Designing a nanobody against the gelation factor calponin-homology domain

The target is the calponin-homology domain of Dictyostelium discoideum gelation factor: NSPKAALLEWVRKQVAPYKVVVNNFTDSWCDGRVLSALTDSLKPGVREMSTLTGDAVQDIDRSMDIALEEYEIPKIMDANDMNSLPDELSVITYVSYFRDYAL

The starting nanobody, numbered sequentially along its chain, is: EVQLVESGGGLVQPGRSLTLSCAASGFPIRFVLMGWYRQAPGKQRELVAAIRLEKTKYADSVKGRFTISRDNAKNSIYLQMNSLRPEDTALYYCAIIFGVWEEIHSGDDAEYWGQGTQVTVSS

Co-folded model of the target and the binder:
């Protein structure tokens, strides 16, 4: 019922078809799979999951580039920061731009 | 830890101006959706103005009179209130809003709130 909980549930719904689990706005985001699935979910085909390299920082940065190019979502945090010790407010802020685009 | 501290409230006469400030600490506000809310006695809290990046939004009751702005270097947002009226009397809150820009409304969409600063407009 909180805004944070509502945002997380929205993400879960968006990424469910990609069989990616998200539990929070911190460590669930570190490997880049949630972000990549979310990015593709807004415009299927722009971030195909089969193209992920397994290098988390590279995969995160590429998804952030795509989100900037396709959705005009600013790169508000460094891919290295999302991979290592992501700040919850930073991740929430970033994800909220995706929610705004989707509406 | 995120903290928001409002200042600049006071007692002013109708037609005068006042500037509210909100200093944020614990998080850079450059990309954050922030806003000013107000609550008059006996009324529901309402959104007054919001800002995110270069976009601003205002309640109809304050358009043309109030201006929201952000200073990233001071990590602060401001509310310039001109042509004040008695009906602007309220407790004004700074907030970080976890909402969708297009659907920001009077409700309590904010996650972080300041303690508020009182503005009283009276003869």
């Amino acid at each position: 019922n909180s805004p944070k909980a509502a945002l997380l549930e929205w993400v879960r719904k968006q990424v469910a078809p990609y069989k990616v689990v998200v539990n929070n706005f911190t460590d669930s985001w570190c490997d880049g799979r949630v972000l990549s699935a979310l990015t593709d979910s807004l415009k299927p085909g722009v971030r195909e999951m089969s193209t992920l390299t397994g290098d988390a920082v590279q995969d995160i940065d590429r998804s952030m580039d795509i989100a900037l190019e396709e959705y005009e979502i600013p790169k508000i945090m460094d891919a290295n920061d999302m991979n290592s010790l992501p700040d919850e407010l930073s991740v929430i802020t970033y994800v909220s731009y995706f929610r705004d685009y989707a509406l | 830890e995120v903290q928001l501290v409002e200042s600049g409230g006071g007692l002013v006469q109708p037609g005068r101006s006042l500037t509210l400030s909100c200093a944020a600490s614990g998080f850079p506000i450059r990309f954050v959706l922030m806003g000013w809310y107000r609550q008059a006695p006996g009324k529901q809290r309402e959104l007054v103005a919001a800002i995110r990046l270069e976009k601003t939004k205002y309640a109809d009751s304050v358009k043309g009179r109030f201006t929201i702005s952000r200073d990233n270097a001071k990590n602060s947002i401001y509310l310039q209130m001109n042509s004040l009226r008695p009906e602007d009397t309220a407790l004004y809150y700074c907030a970080i809003i976890f909402g969708v820009w297009e659907e920001i409304h009077s409700g309590d969409d904010a996650e972080y709130w300041g303690q508020g600063t009182q503005v009283t407009v009276s003869s």

Every structure and binding outcome described here is a computed prediction, not a measurement.

1. What happens with tryptophan in place of the binder's Phe27, arginine in place of Leu53 and phenylalanine in place of Asp109? In CDR1, CDR2 and CDR3 respectively, the originals touch target Leu89, Tyr97 and, faintly, Pro3. Predicted binding is weaker. Trp27 adds target Asp87 and Ser90, Arg53 adds Pro74, Phe109 rests on Pro3, and binder Glu103 pairs with target Arg99. These gains do not explain the decline.

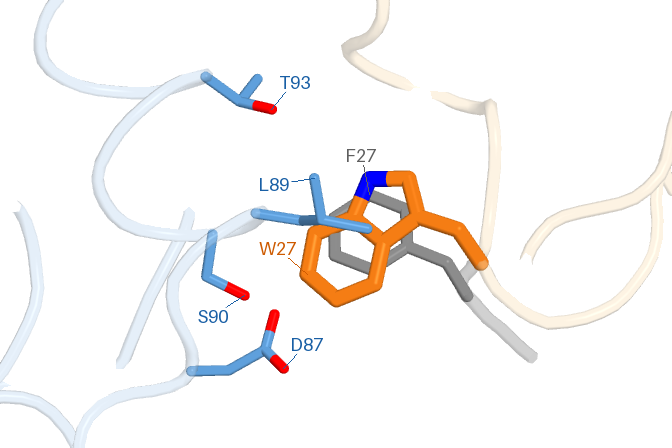
Tryptophan in place of Phe27 near target Asp87, Leu89 and Ser90, with the old side chain gray, the new orange and the target blue. These views use one predicted model apiece and draw its polar contacts as dashes; the description keeps to bonds found in a majority of the models.

2. What does serine in place of Arg52 do? This CDR2 arginine lies against target Tyr97 and forms a salt bridge with Asp100. Predicted affinity decreases sharply. No reliable bound arrangement emerges, probably because serine has neither the reach nor the charge for those contacts.

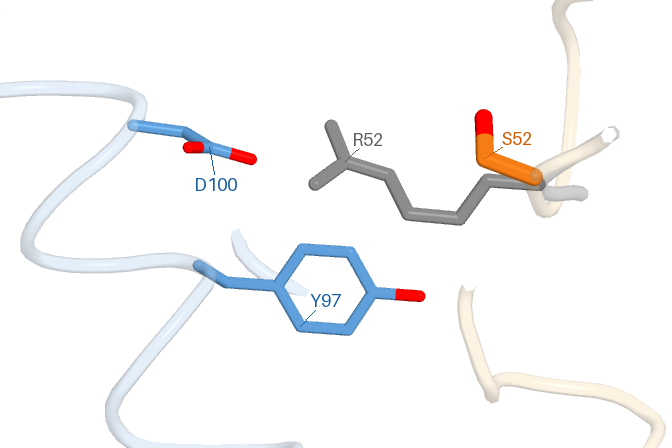
Serine in place of Arg52, with target Tyr97 and Asp100.

3. How does glutamate in place of Val100 fare? This CDR3 valine nestles against target Arg99, Asp100 and Leu103. Predicted binding is much weaker. The nanobody cannot be placed with confidence; a carboxylate may be repelled by target Asp100 and suit the leucine poorly.

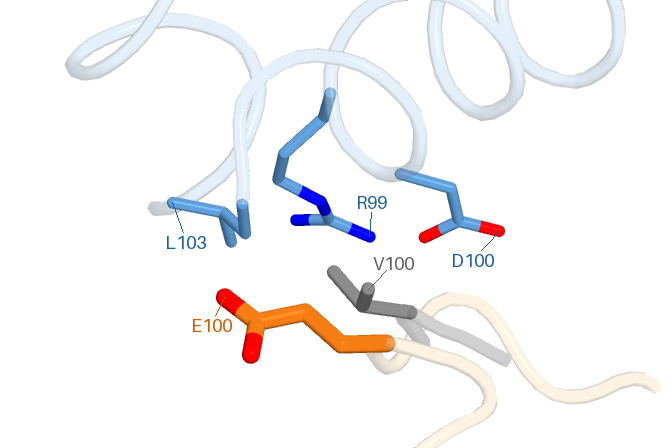
Glutamate in place of Val100, with target Arg99, Asp100 and Leu103.

4. What about valine in place of Arg52, the partner of target Tyr97 and Asp100? Predicted affinity decreases greatly. Valine only grazes Tyr97, and binder Phe31 leaves target Pro74, although binder Glu111 gains a hydrogen bond to the backbone of target Lys4. As with serine, the missing length and charge probably matter.

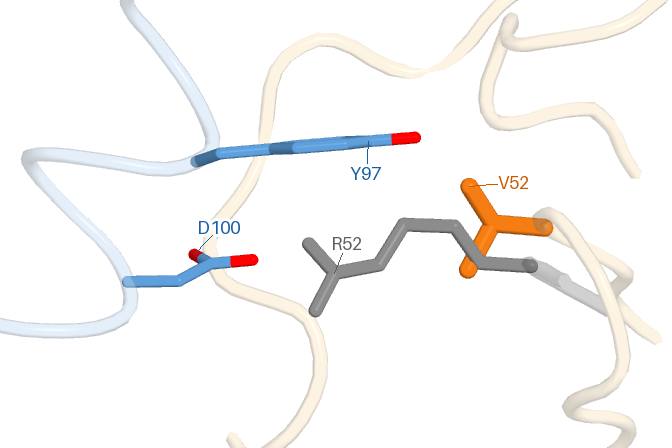
Valine in place of Arg52, with target Tyr97 and Asp100.

5. What follows from leucine in place of both Phe27 and Val100, with serine in place of Glu103? Phe27 touches target Leu89, Val100 meets target Arg99, Asp100 and Leu103, and Glu103 in CDR3 brushes that last leucine. The result is weaker predicted binding. Leu27 keeps its partner, but Leu100 loses target Asp100 and Ser103 makes no lasting contact. No single swap can be blamed.

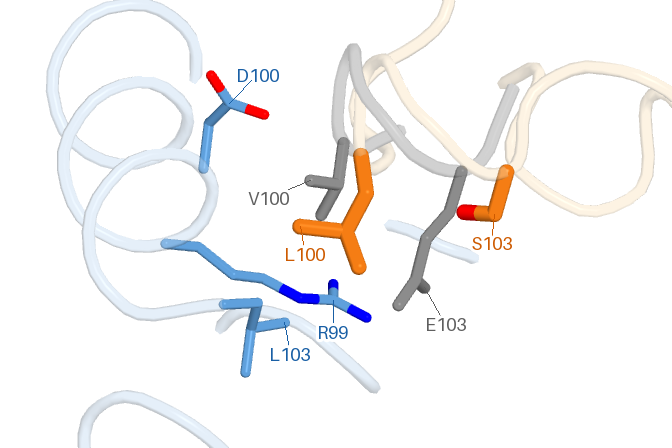
Leucine in place of Val100 and serine in place of Glu103, with target Arg99, Asp100 and Leu103.

6. How does CDR3 respond to isoleucine in place of Phe98 and phenylalanine in place of Trp101? Phe98 sits among target Pro3, Lys4, Leu89 and Ile92, while Trp101 makes a backbone hydrogen bond to target Asp100. Predicted affinity increases, and both swaps are kept. Ile98 trades Leu89 for target Leu7, and Phe101 preserves the bond. A branched side chain may fit better between these helices, though neither swap is tested alone.

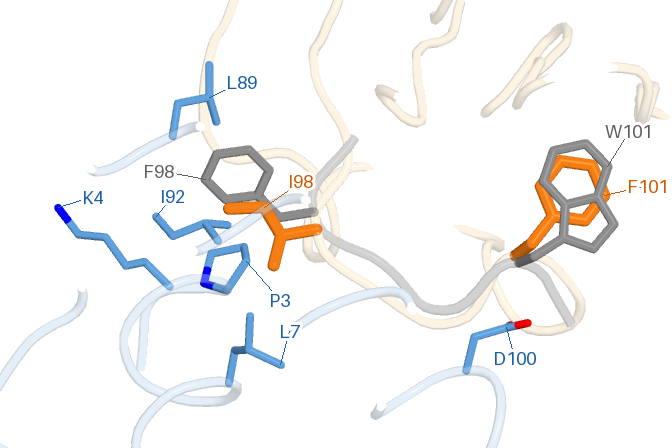
Isoleucine in place of Phe98 and phenylalanine in place of Trp101, with target Pro3, Leu7, Ile92 and Asp100.

7. What comes of aspartate in place of Phe31 and tyrosine in place of Val32, both in CDR1? Phe31 lies against target Pro74, Ile76 and Tyr97, with a backbone hydrogen bond to the last; Val32 skims target Thr93. Predicted binding is far weaker than for the best design so far. Asp31 retains only Ile76 and the bond. Tyr32 reaches target Leu89, Ser90 and Thr93, while binder Phe27 loses Leu89. Lost aromatic packing and crowding could both contribute.

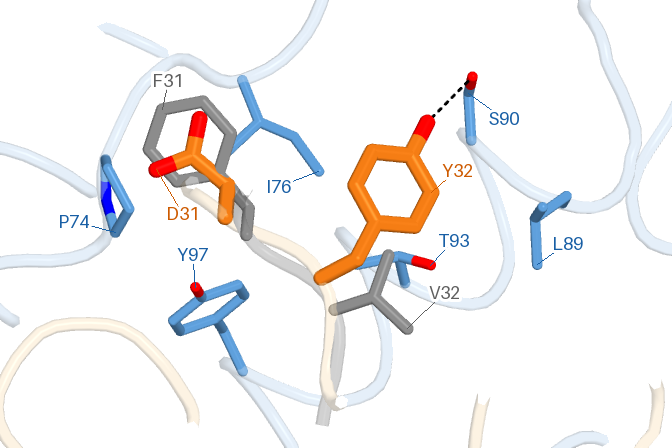
Aspartate in place of Phe31 and tyrosine in place of Val32, with target Pro74, Ile76, Thr93 and Tyr97.

8. What is the effect of isoleucine in place of Phe31 and leucine in place of Phe101? The first covers target Pro74, Ile76 and Tyr97; the second bonds through its backbone to target Asp100. Predicted affinity decreases steeply. Ile31 meets target Ser90 instead, Leu101 loses steady contact, and binder Arg52 loses its salt bridge, suggesting that the disturbance spreads across the interface.

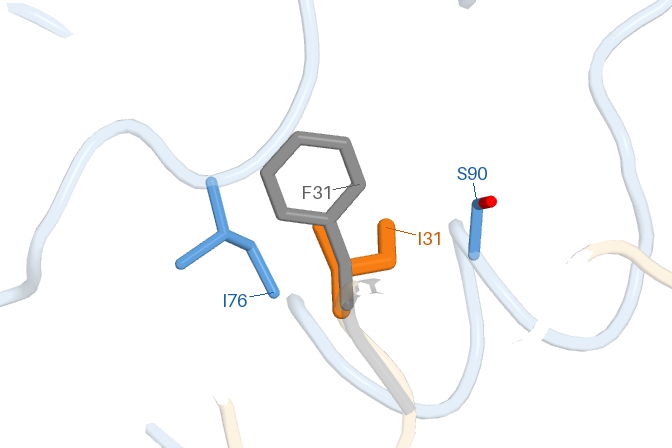
Isoleucine in place of Phe31, with target Ile76 and Ser90 and the old binder overlaid on the new pose.

9. And lysine in place of Phe31 alone, against target Pro74, Ile76 and Tyr97? Predicted binding is much weaker. Of those partners only Ile76 remains, and a new hydrogen bond from binder Tyr112 to target Glu88 does not compensate. This largely nonpolar patch appears to prefer a ring to a flexible, charged chain.

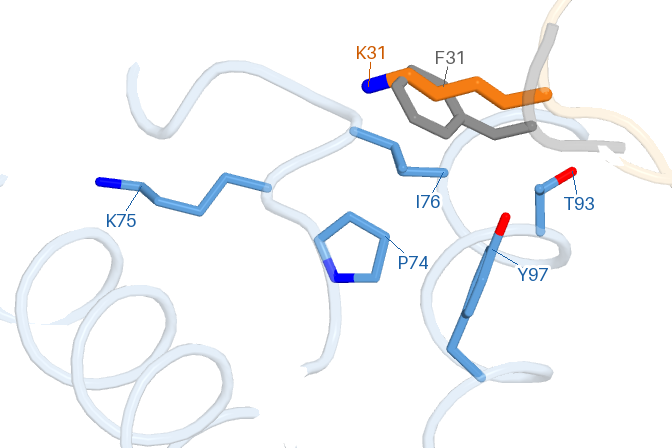
Lysine in place of Phe31, with target Pro74, Ile76 and Tyr97.

10. What results from methionine in place of Phe27 and glutamate in place of both Asp108 and Asp109? Phe27 now touches target Asp87, Leu89 and Ser90, and the aspartates graze target Pro3. Predicted affinity is about the same, so the swaps are dropped. Met27 holds only Leu89, which may be the contact that matters, and the glutamates stay peripheral.

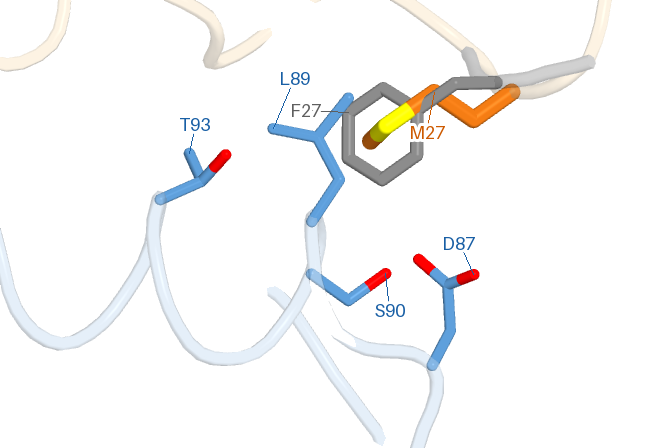
Methionine in place of Phe27, with target Asp87, Leu89 and Ser90.

11. How does the design fare with valine in place of Glu103, which brushes target Leu103? Predicted binding hardly changes, and the swap is not kept. Valine finds no steady partner, suggesting that the glutamate contributes little.

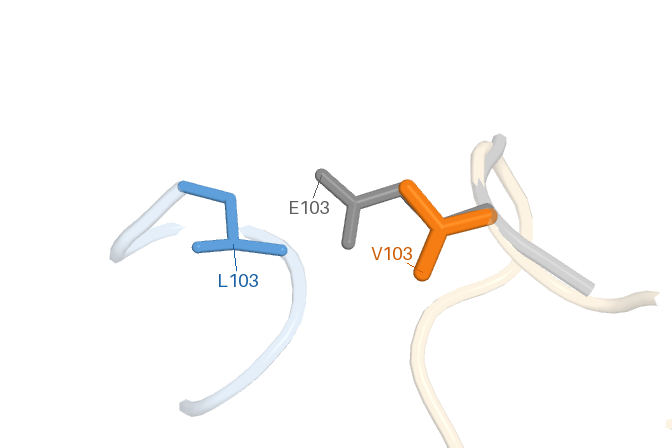
Valine in place of Glu103, with target Leu103.

12. What happens with isoleucine in place of Phe31 and tryptophan in place of Ile98? Phe31 contacts target Pro74, Ile76 and Tyr97, and Ile98 contacts target Pro3, Lys4, Leu7 and Ile92. A large decrease in predicted affinity follows. Without a trustworthy complex, the explanation is tentative: one site loses its ring while the other may be overfilled.

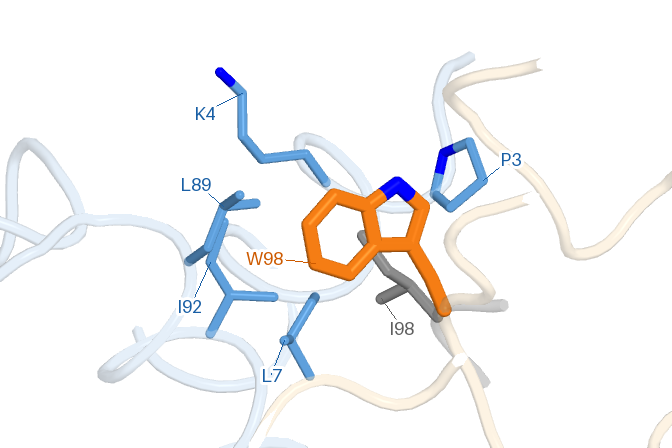
Tryptophan in place of Ile98, with target Pro3, Lys4, Leu7 and Ile92.

13. What about arginine in place of Glu103, which only skims target Leu103? Predicted binding is much stronger, making this the best design so far. Arg103 lies against that leucine. Since valine also removes the negative charge but brings no gain, arginine's length or positive charge is the likelier cause.

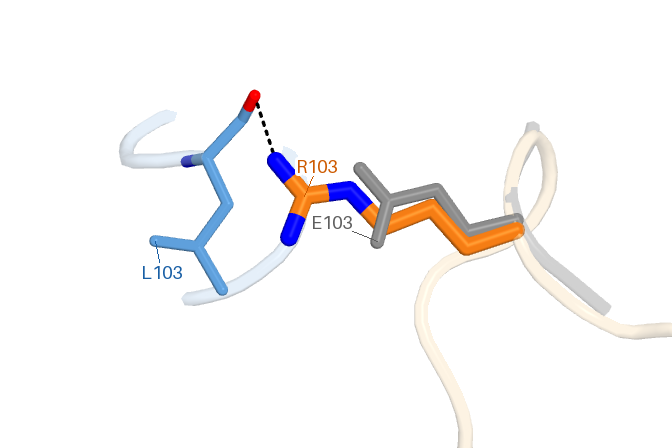
Arginine in place of Glu103, with target Leu103.

14. What follows from valine in place of Leu53, tyrosine in place of Ile98 and methionine in place of Phe101? The originals respectively touch target Tyr97, fill the site around target Leu7 and Ile92, and hydrogen-bond to target Asp100. Predicted affinity decreases greatly. The binding geometry becomes uncertain; a bulky, polar tyrosine may fit poorly, but any of the swaps could be responsible.

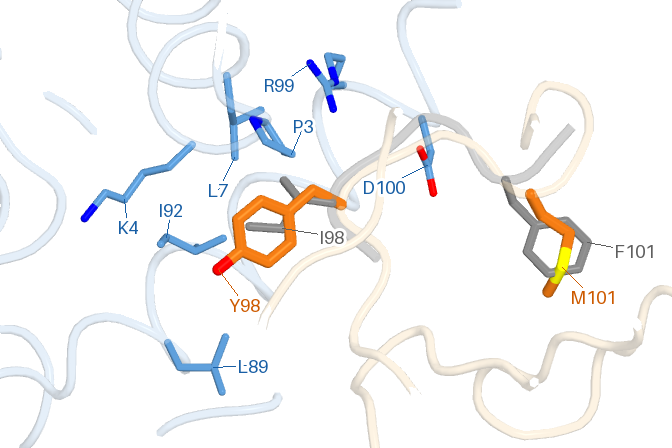
Tyrosine in place of Ile98 and methionine in place of Phe101, with target Pro3, Leu7, Ile92 and Asp100.

15. What does alanine in place of Gly99 do, where CDR3 passes lightly over target Arg99 and Asp100? Predicted binding is essentially unchanged, and glycine stays. Alanine makes the same faint contacts, so its methyl group seems merely tolerated.

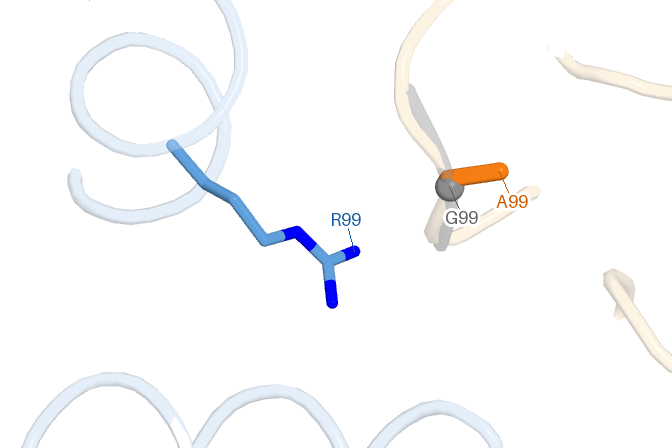
Alanine in place of Gly99, with target Arg99.

16. How do isoleucine in place of Phe31 and aspartate in place of Glu111 fare? Phe31 covers target Pro74, Ile76 and Tyr97, and Glu111 in CDR3 hydrogen-bonds to the backbone of target Lys4. Predicted binding is far weaker. The nanobody shifts: Ile31 meets target Ile76 and Ser90, and Asp111 only grazes target Ser2 and Pro3. Binder Tyr112 gains contacts, but Arg52 loses its salt bridge and Leu53 leaves target Tyr97. Both smaller side chains may anchor the loops less well.

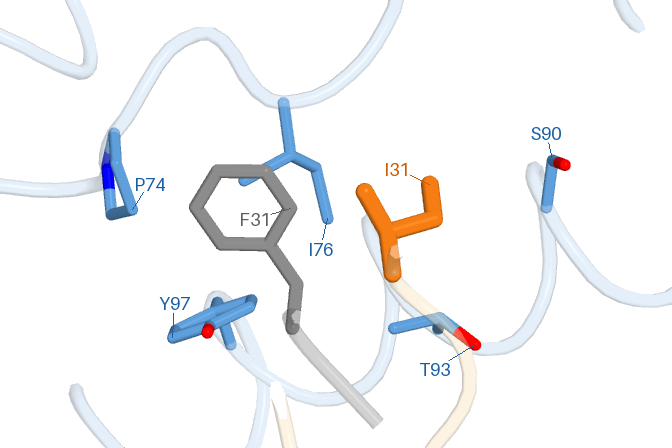
Isoleucine in place of Phe31, with target Pro74, Ile76, Ser90 and Tyr97.

17. What comes of leucine in place of Val32, alanine in place of Gly99 and aspartate in place of Glu102? Val32 skims target Thr93, Gly99 brushes target Arg99 and Asp100, and Glu102 in CDR3 has no steady partner. Predicted affinity increases, and all three swaps are kept. Leu32 settles against Thr93, and binder Val2 and Tyr112 reach target Leu89, although Ile98 loses target Lys4. Ala99 and Asp102 gain no contacts, so leucine's extra reach is a plausible but unisolated cause.

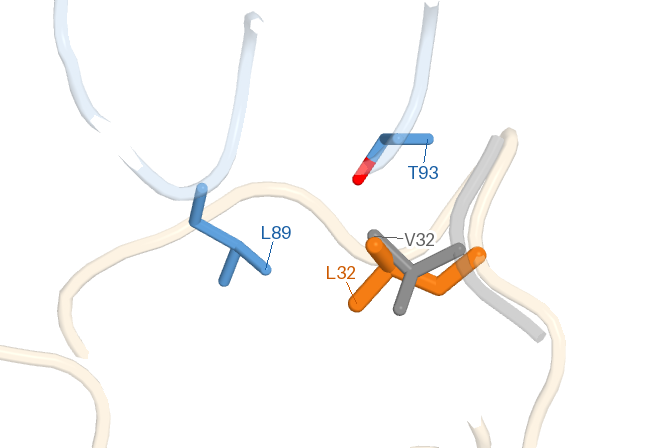
Leucine in place of Val32, with target Leu89 and Thr93.

The best design overall carries Leu32, Ile98, Ala99, Phe101, Asp102 and Arg103, and its predicted binding is much stronger than the starting nanobody's, with a confidently modelled interface: EVQLVESGGGLVQPGRSLTLSCAASGFPIRFLLMGWYRQAPGKQRELVAAIRLEKTKYADSVKGRFTISRDNAKNSIYLQMNSLRPEDTALYYCAIIIAVFDRIHSGDDAEYWGQGTQVTVSS

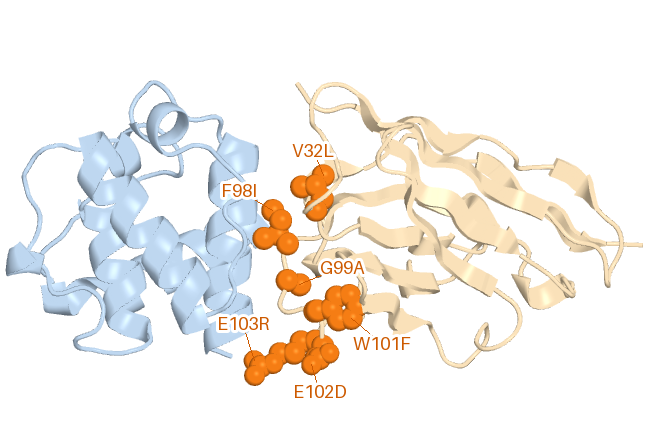
The final complex, with the target pale blue, the binder pale orange and the changed side chains as orange spheres.

Against this target, the predictions favor an aromatic ring at binder position 31, covering target Pro74, Ile76 and Tyr97, and arginine at 52, pairing with target Asp100 while neighboring Leu53 rests on the same tyrosine. In CDR3 they favor isoleucine at 98 among target Pro3, Leu7 and Ile92, together with phenylalanine at 101 and its backbone hydrogen bond, and a small nonpolar residue at 100. Arginine at 103 gives the largest predicted gain, although its contact with target Leu103 is not a steady feature of the final model. Nonpolar side chains at binder positions 27 and 32 appear to suit target Leu89 and Thr93.

The predictions disfavor short, uncharged residues at binder position 52, glutamate at 100, and every tested design lacking Phe31. Large rings at 98 also look risky, though they are only tried alongside other swaps. Extra contacts alone do not ensure stronger predicted binding.